Nanobody substitutions at an acidic face of a DUF2695 protein

The surface covered by this nanobody, on a bacterial DUF2695 domain-containing protein, is largely helical and acidic, with aspartates and glutamates surrounding an exposed tryptophan. All structures and outcomes described here are predictions from a structural model, plausible but untested by experiment.

Target sequence: MDEKQRKKELKKQLQLEQQRKFEESLPMSREQFIHLFDELDGCLEEQGCNHTNTLTVRILDDMKVTNKEEVIEWLREHGGYCDCEVLWNVEECFE

Starting nanobody: DVQLVESGGGLVQAGGSLRLSCAASGFTFSETVMYWGRQAPGKGREWVSGIWPKRGHKAYASSVKGRFTISRDNAKNTLYLQMNNLKPEDTALYYCARSITYRIGDYIRRRRHWGQGTQVTVSS

Predicted structure:
């Protein structure tokens, strides 16, 4: 294995480790996040975004999420400061 | 086949303005949520603005609100972004995107499709 191929494999391993840490860091299940995004899309179509996280909080309450503060803080850390940003910045991390 | 072709980028001085266009084809543009996003060198993609088809709601990232205006012309299948009071921090590759929503079992999935982008460079 030449040096160029070795460096390529090391980079790939680092990327896989980062993805695994992301999955392990989730404050709720991937399925719960997908449900949140689906509900947000419908709500934003009907009501628009007022640059708050009001719809996100309401949806989490409806889902009976018990650690809402942790979820909201996690969302902000990943670019979700409002309902629209949760849908478009944060959902991209789950592709 | 779906195509999104961005144009209107360029080099502009801080405080200046540009109008970006996105020509869309291969889907029902008038029924589709459309977005603008951007990617600065060495950074991840950032959502900039979106526009919904049914009620016509518009939304903007906080970093561009009050300076950028999204609009659409359904007769021309064209999405626009009017950018005013540009700042060096706005320097990025700008791309338009659409969401495709589909169902797998009981779950709704979203997939994004975006164009190649148009470069905007704001000098100080």
């Amino acid at each position: 294995m030449d040096e160029k191929q070795r460096k390529k494999e090391l980079k790939k391993q680092l990327q896989l480790e980062q993805q695994r840490k992301f999955e392990e860091s989730l404050p709720m299940s991937r399925e719960q996040f997908i449900h949140l995004f689906d509900e947000l899309d419908g709500c934003l179509e009907e009501q628009g975004c007022n640059h708050t996280n009001t719809l996100t909080v309401r949806i989490l309450d409806d889902m009976k999420v018990t650690n809402k503060e942790e979820v909201i803080e996690w969302l902000r850390e990943h670019g979700g400061y409002c309902d629209c940003e949760v849908l478009w910045n944060v959902e991209e991390c789950f592709e | 086949d779906v195509q999104l072709v961005e144009s209107g980028g360029g080099l502009v001085q801080a405080g200046g303005s540009l109008r970006l266009s996105c020509a869309a084809s291969g889907f029902t543009f008038s029924e589709t949520v459309m977005y603008w996003g951007r990617q600065a060198p060495g950074k991840g993609r950032e959502w900039v603005s979106g526009i919904w088809p049914k009620r016509g709601h518009k939304a903007y990232a906080s970093s561009v609100k009050g300076r950028f205006t999204i609009s659409r012309d359904n007769a021309k299948n064209t999405l626009y972004l009017q950018m005013n009071n540009l700042k060096p921090e706005d320097t990025a590759l700008y791309y338009c995107a659409r969401s495709i929503t589909y169902r797998i079992g009981d779950y709704i999935r979203r997939r994004r499709h975006w164009g190649q982008g148009t470069q905007v460079t704001v000098s100080s």

Numbering is sequential along each chain and follows no antibody scheme. Initially, binder V33, Y35, W47 and W52 gather around target W88, while binder R55, R110 and R112 form salt bridges with the surrounding acids. Each mutant is made from, and compared with, the current lead, which at first is the starting nanobody. Substitutions are always in the binder.

1. With P53->V and R112->I, predicted binding is weaker. In CDR2, P53 only grazes target E45, whereas R112 in CDR3 bridges to target E91 and E92 and hydrogen-bonds to the target backbone at L87 and W88. Isoleucine's side chain can do neither, a likely cost, although the mutant cannot be placed reliably.

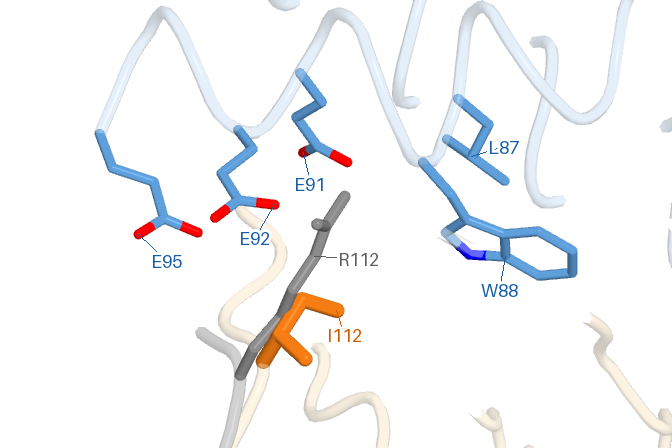
R112->I overlaid on the earlier pose near target W88, E91 and E92, with the old side chain gray, the new orange and the target blue. These views use one predicted model apiece and draw its polar contacts as dashes; the text follows the consensus of the predictions, so the two can differ.

2. The mutant carrying Y35->I and P53->H scores below the current lead. Y35 in CDR1 rests against target W88, which the shorter isoleucine may fail to reach. No dependable pose emerges, and the histidine may also contribute.

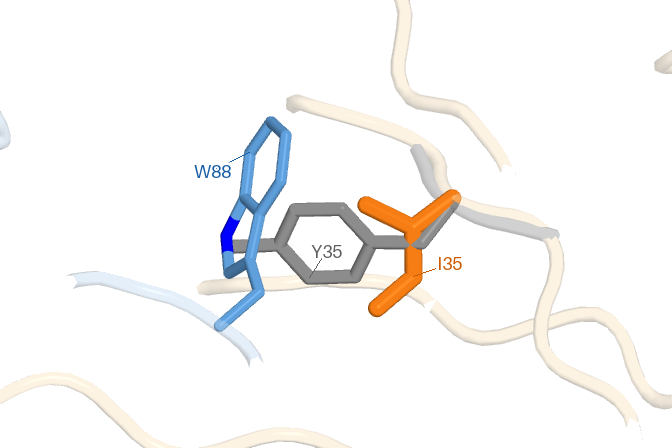
Y35->I beside target W88, overlaid on the earlier pose.

3. Pairing W52->V with H57->N in CDR2 is computed to be strongly unfavorable. Binder W52 lies across target L44, E45, C84 and W88, and binder H57 hydrogen-bonds to the backbone of target E46. The smaller replacements probably leave this patch underfilled, though their contacts are uncertain.

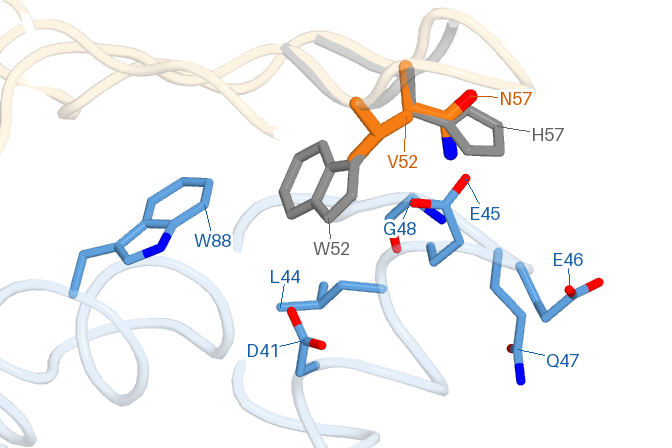
W52->V and H57->N near target L44, E46 and W88, on the earlier pose.

4. Together, W52->Y, P53->M and R112->T weaken predicted binding. Tyrosine keeps an aromatic ring in CDR2, but threonine cannot reproduce the salt bridges to target E91 and E92. Lost charge is a possible explanation, as in mutant 1, with no trustworthy pose to confirm it.

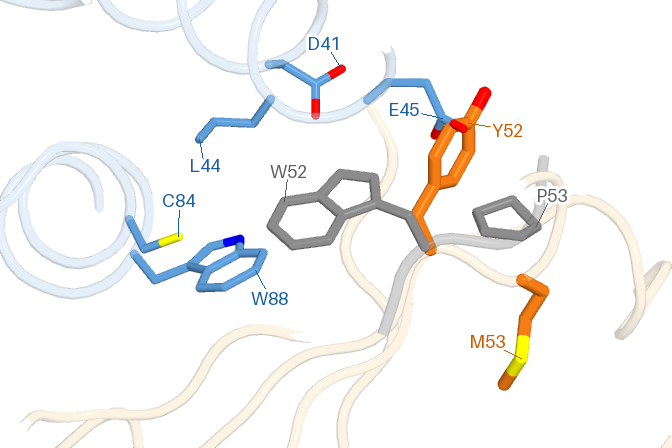
W52->Y and P53->M near target D41, E45 and W88, on the earlier pose.

5. With W52->Y and R55->K, predicted binding is stronger. Tyrosine still touches target L44, E45 and W88, and trades contact with target C84 for hydrogen bonds to the side chain and backbone of target D41. Lysine preserves the salt bridge to target E46. The new hydroxyl plausibly helps, although contacts also shift elsewhere. Both substitutions are carried forward.

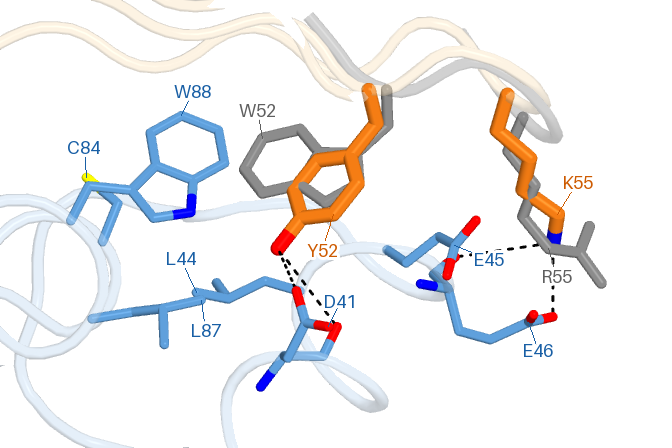
W52->Y and R55->K with target D41, E45, E46 and W88.

6. The CDR3 pair I108->V and R111->N scores far below the current lead. Binder I108 hydrogen-bonds to target D38 through its backbone, which valine could also do, and R111 lies against target E95. Removing a positive charge beside that acid may matter, but the mutant's placement is unresolved.

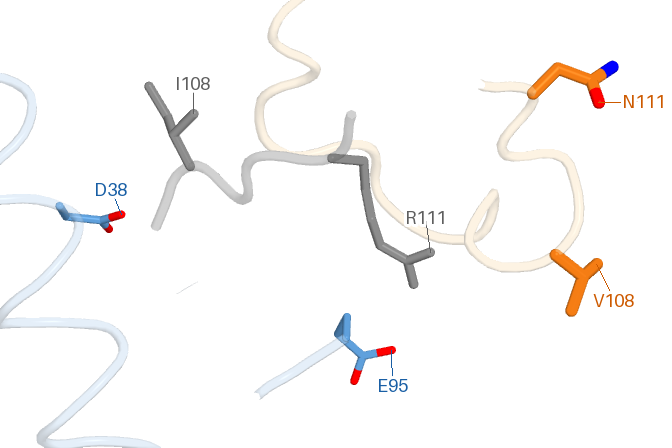
I108->V and R111->N near target D38 and E95, on the earlier pose.

7. Combining Y52->V with K55->Y makes predicted binding much weaker. Valine lacks the ring and hydroxyl that suit target W88 and D41, and tyrosine cannot form lysine's salt bridge to target E46. Either loss could explain why no convincing complex is modelled.

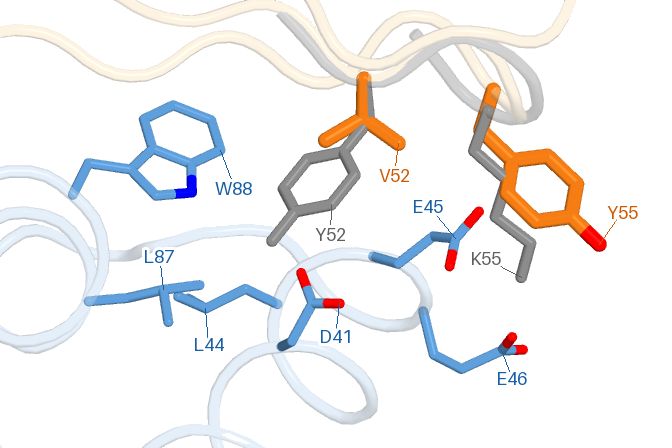
Y52->V and K55->Y near target D41, E46 and W88, on the earlier pose.

8. R109->Q with R112->K is computed to be favorable, and both join the current lead. Binder position 109 stays marginal, brushing target I34. Lysine keeps the salt bridge to target E92, packs against that residue and adds a hydrogen bond to the backbone of target W88. The backbone of binder R110 also gains a bond to target E91, suggesting a better-seated CDR3.

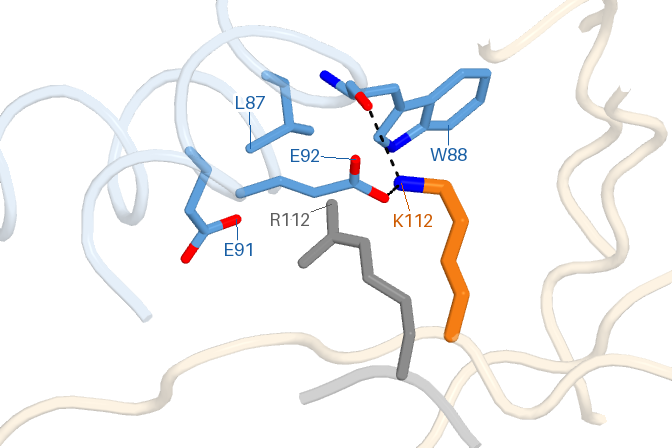
R112->K with target W88, E91 and E92.

9. Y107->G together with K112->R scores far below the current lead. Glycine gives up the tyrosine's packing against target I34, H35 and D38, while arginine bridges to target E91 and E95 instead of E92. Earlier leads tolerate R112, so the missing CDR3 ring is the likelier cause, though it is not tested alone.

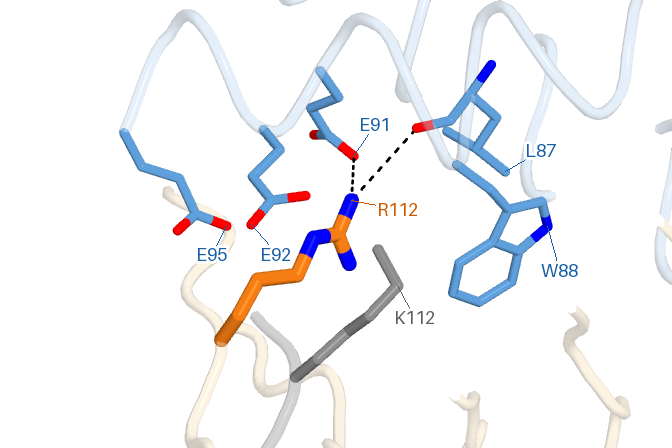
K112->R with target L87, E91, E92 and E95.

10. Y52->R, K55->G and K58->T are jointly computed to be highly unfavorable. Binder K58 has no persistent target contact, but the other substitutions remove the ring beside target W88 and the charge facing target E46. Without a reliable pose, their shares remain unclear.

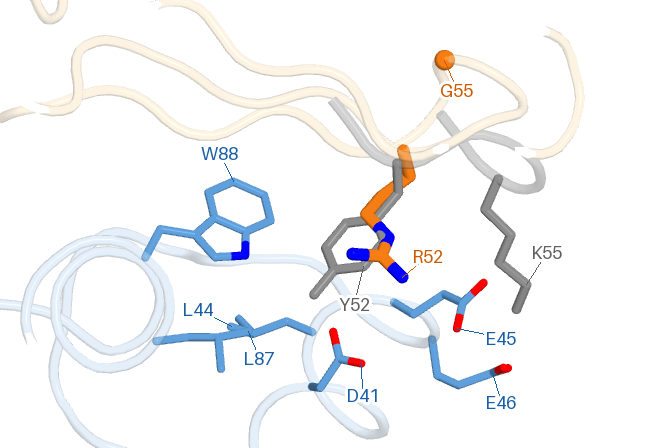
Y52->R and K55->G near target D41, E46 and W88, on the earlier pose.

11. For Y52->L, K55->G and R111->Y, predicted binding is much weaker. Leucine's side chain cannot hydrogen-bond to target D41, and the other two substitutions remove the salt-bridge partners of target E46 and E95. The geometry is uncertain, but a poorer match to the acidic surface seems likely.

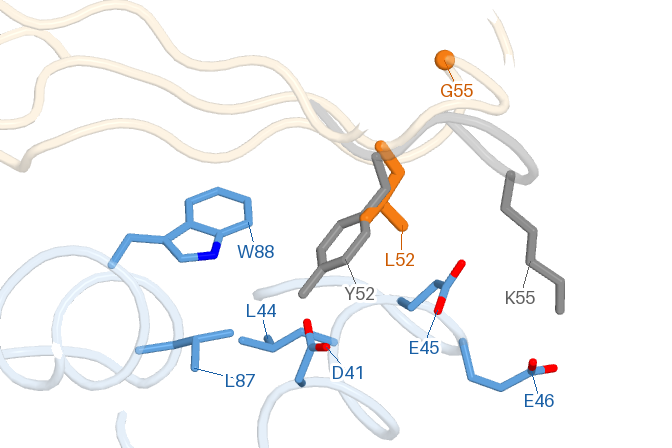
Y52->L and K55->G near target D41, L44 and E46, on the earlier pose.

12. The reversion Y52->W, accompanied by I108->G, scores below the current lead. Tryptophan regains contact with target C84 but loses the hydrogen bonds to target D41. Glycine bonds to target D38 through its backbone, where isoleucine had only a glancing contact. Alongside mutant 5, this suggests a preference for tyrosine.

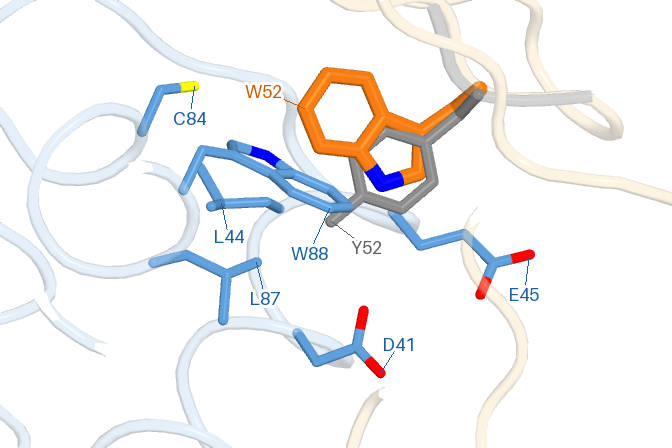
Y52->W with target D41, L44, C84 and W88.

13. P53->A, S99->Q and I108->N give stronger predicted binding, and all three are retained. Binder positions 53 and 99 make no lasting target contact before or after. N108 forms a backbone hydrogen bond to target D38, and neighbouring Y107 gains a hydrogen bond to target H35. The loops may be better arranged, but no single substitution can be credited.

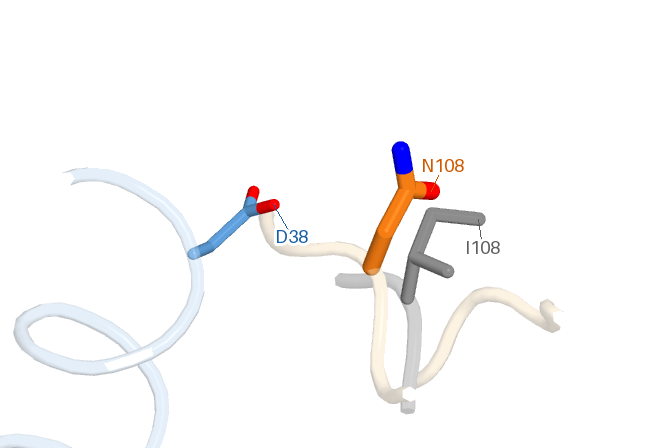
I108->N beside target D38.

14. Introducing Y52->N and Y107->E is computed to be very unfavorable. Two rings disappear, one from target L44 and W88, the other from target I34 and H35. Glutamate may also be repelled by target D38, although no clear binding mode is found.

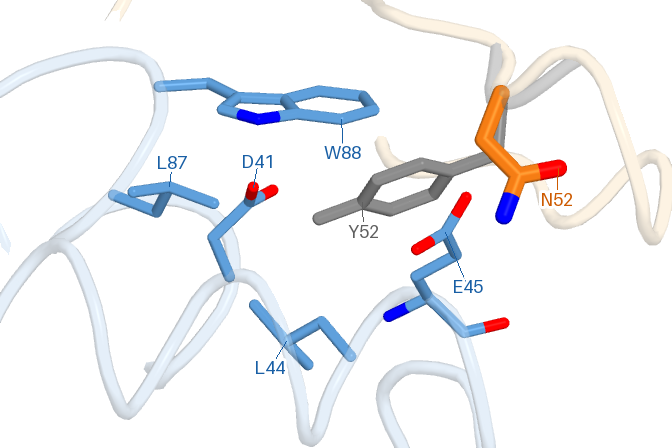
Y52->N near target D41, L44 and W88, on the earlier pose.

15. With Y52->R and K112->R, predicted binding is weaker. Binder R52 forms salt bridges to target D41 and E45 but loses tyrosine's packing against target L44 and W88, and R112 lacks lysine's bridge to target E92. The new ion pairs apparently fail to offset these losses.

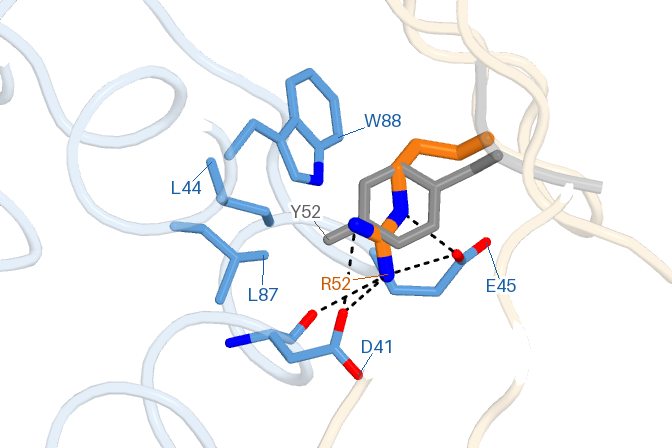
Y52->R with target D41, L44, E45 and W88.

16. The mutant bearing Y52->H, N108->R and R110->H scores far below the current lead. In CDR3, R110 bridges target D38, D41 and E91 and hydrogen-bonds to the backbone of target F37. Histidine, shorter and mostly neutral, probably cannot serve this acidic cluster. The pose is undetermined, however, and the other substitutions may also disturb bonds to target D41 and D38.

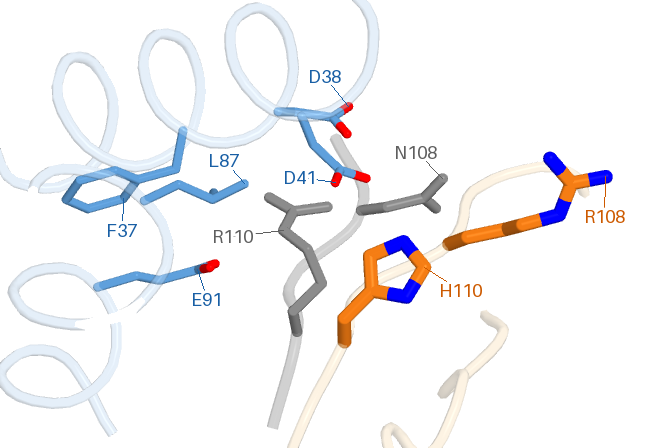
R110->H and N108->R near target D38, D41 and E91, on the earlier pose.

17. G50->I and A59->L, both in CDR2, make predicted binding much weaker. Isoleucine packs against target W88, which glycine scarcely reaches, but leucine meets target G48 and C49 where alanine touched C84 and W88. Binder Y52 also loses its bond to the backbone of target D41, suggesting that the added bulk displaces the interface.

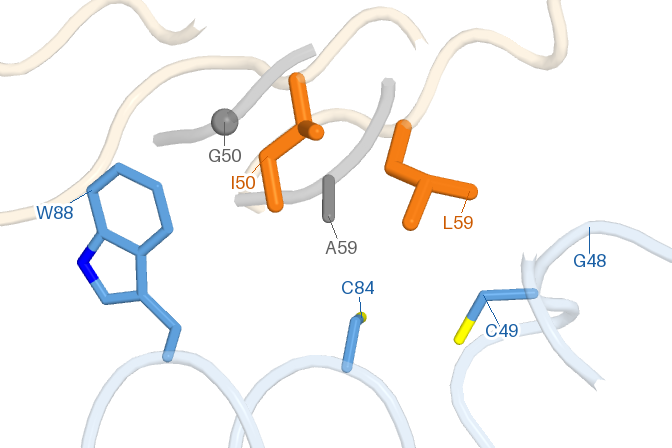
G50->I and A59->L with target G48, C49, C84 and W88.

18. Y52->R, K55->G and Q109->R are together computed to be unfavorable. Binder R52 again exchanges packing against target L44 and W88 for salt bridges. Glycine loses the bridge to target E46 and bonds through its backbone to target E45, evidently too little compensation. Binder position 109 touches target I34 either way.

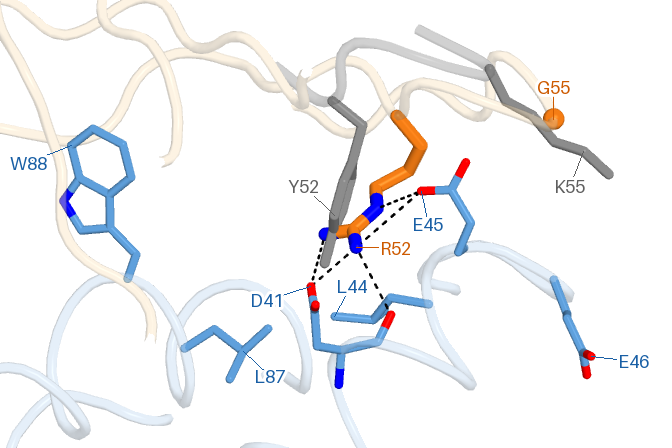
Y52->R and K55->G with target D41, E45, E46 and W88.

The best design is mutant 13, whose predicted binding is much stronger than that of the starting nanobody. It carries W52->Y, P53->A, R55->K, S99->Q, I108->N, R109->Q and R112->K, and its interface is modelled with confidence.

Final nanobody: DVQLVESGGGLVQAGGSLRLSCAASGFTFSETVMYWGRQAPGKGREWVSGIYAKKGHKAYASSVKGRFTISRDNAKNTLYLQMNNLKPEDTALYYCARQITYRIGDYNQRRKHWGQGTQVTVSS

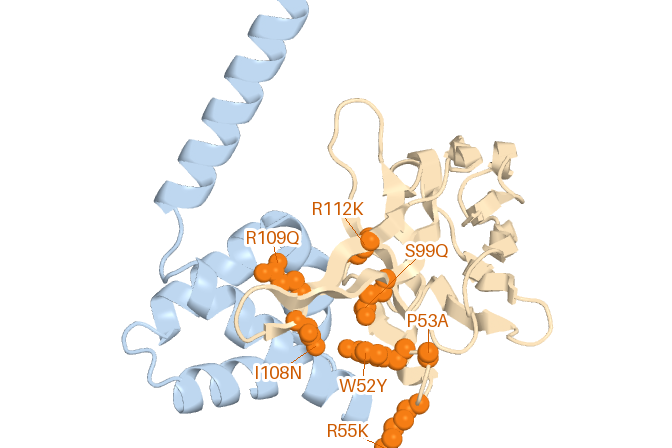
The final complex, with the target pale blue, the binder pale orange and side chains that differ from the start as orange spheres.

The predictions favor a binder that encloses target W88 and meets the surrounding acids with positive charges and hydrogen bonds. Binder V33, Y35, W47 and A59 supply the packing, along with Y52, whose hydroxyl also suits target D41. Around this core, the favored arrangement places binder K55 at target E46, binder K112 at target E92, binder R111 beside target E95, and binder R110 among target D38, D41 and E91. The ring of binder Y107 covers target I34 and H35.

Because every mutant combines substitutions, these individual preferences are inferences. The predictions argue against removing the rings at binder positions 35, 52 and 107, neutralizing the charges at 55 and 110 to 112, or enlarging 50 and 59 together. Even on this acidic surface, they favor keeping aromatic packing at binder position 52 over adding salt bridges there.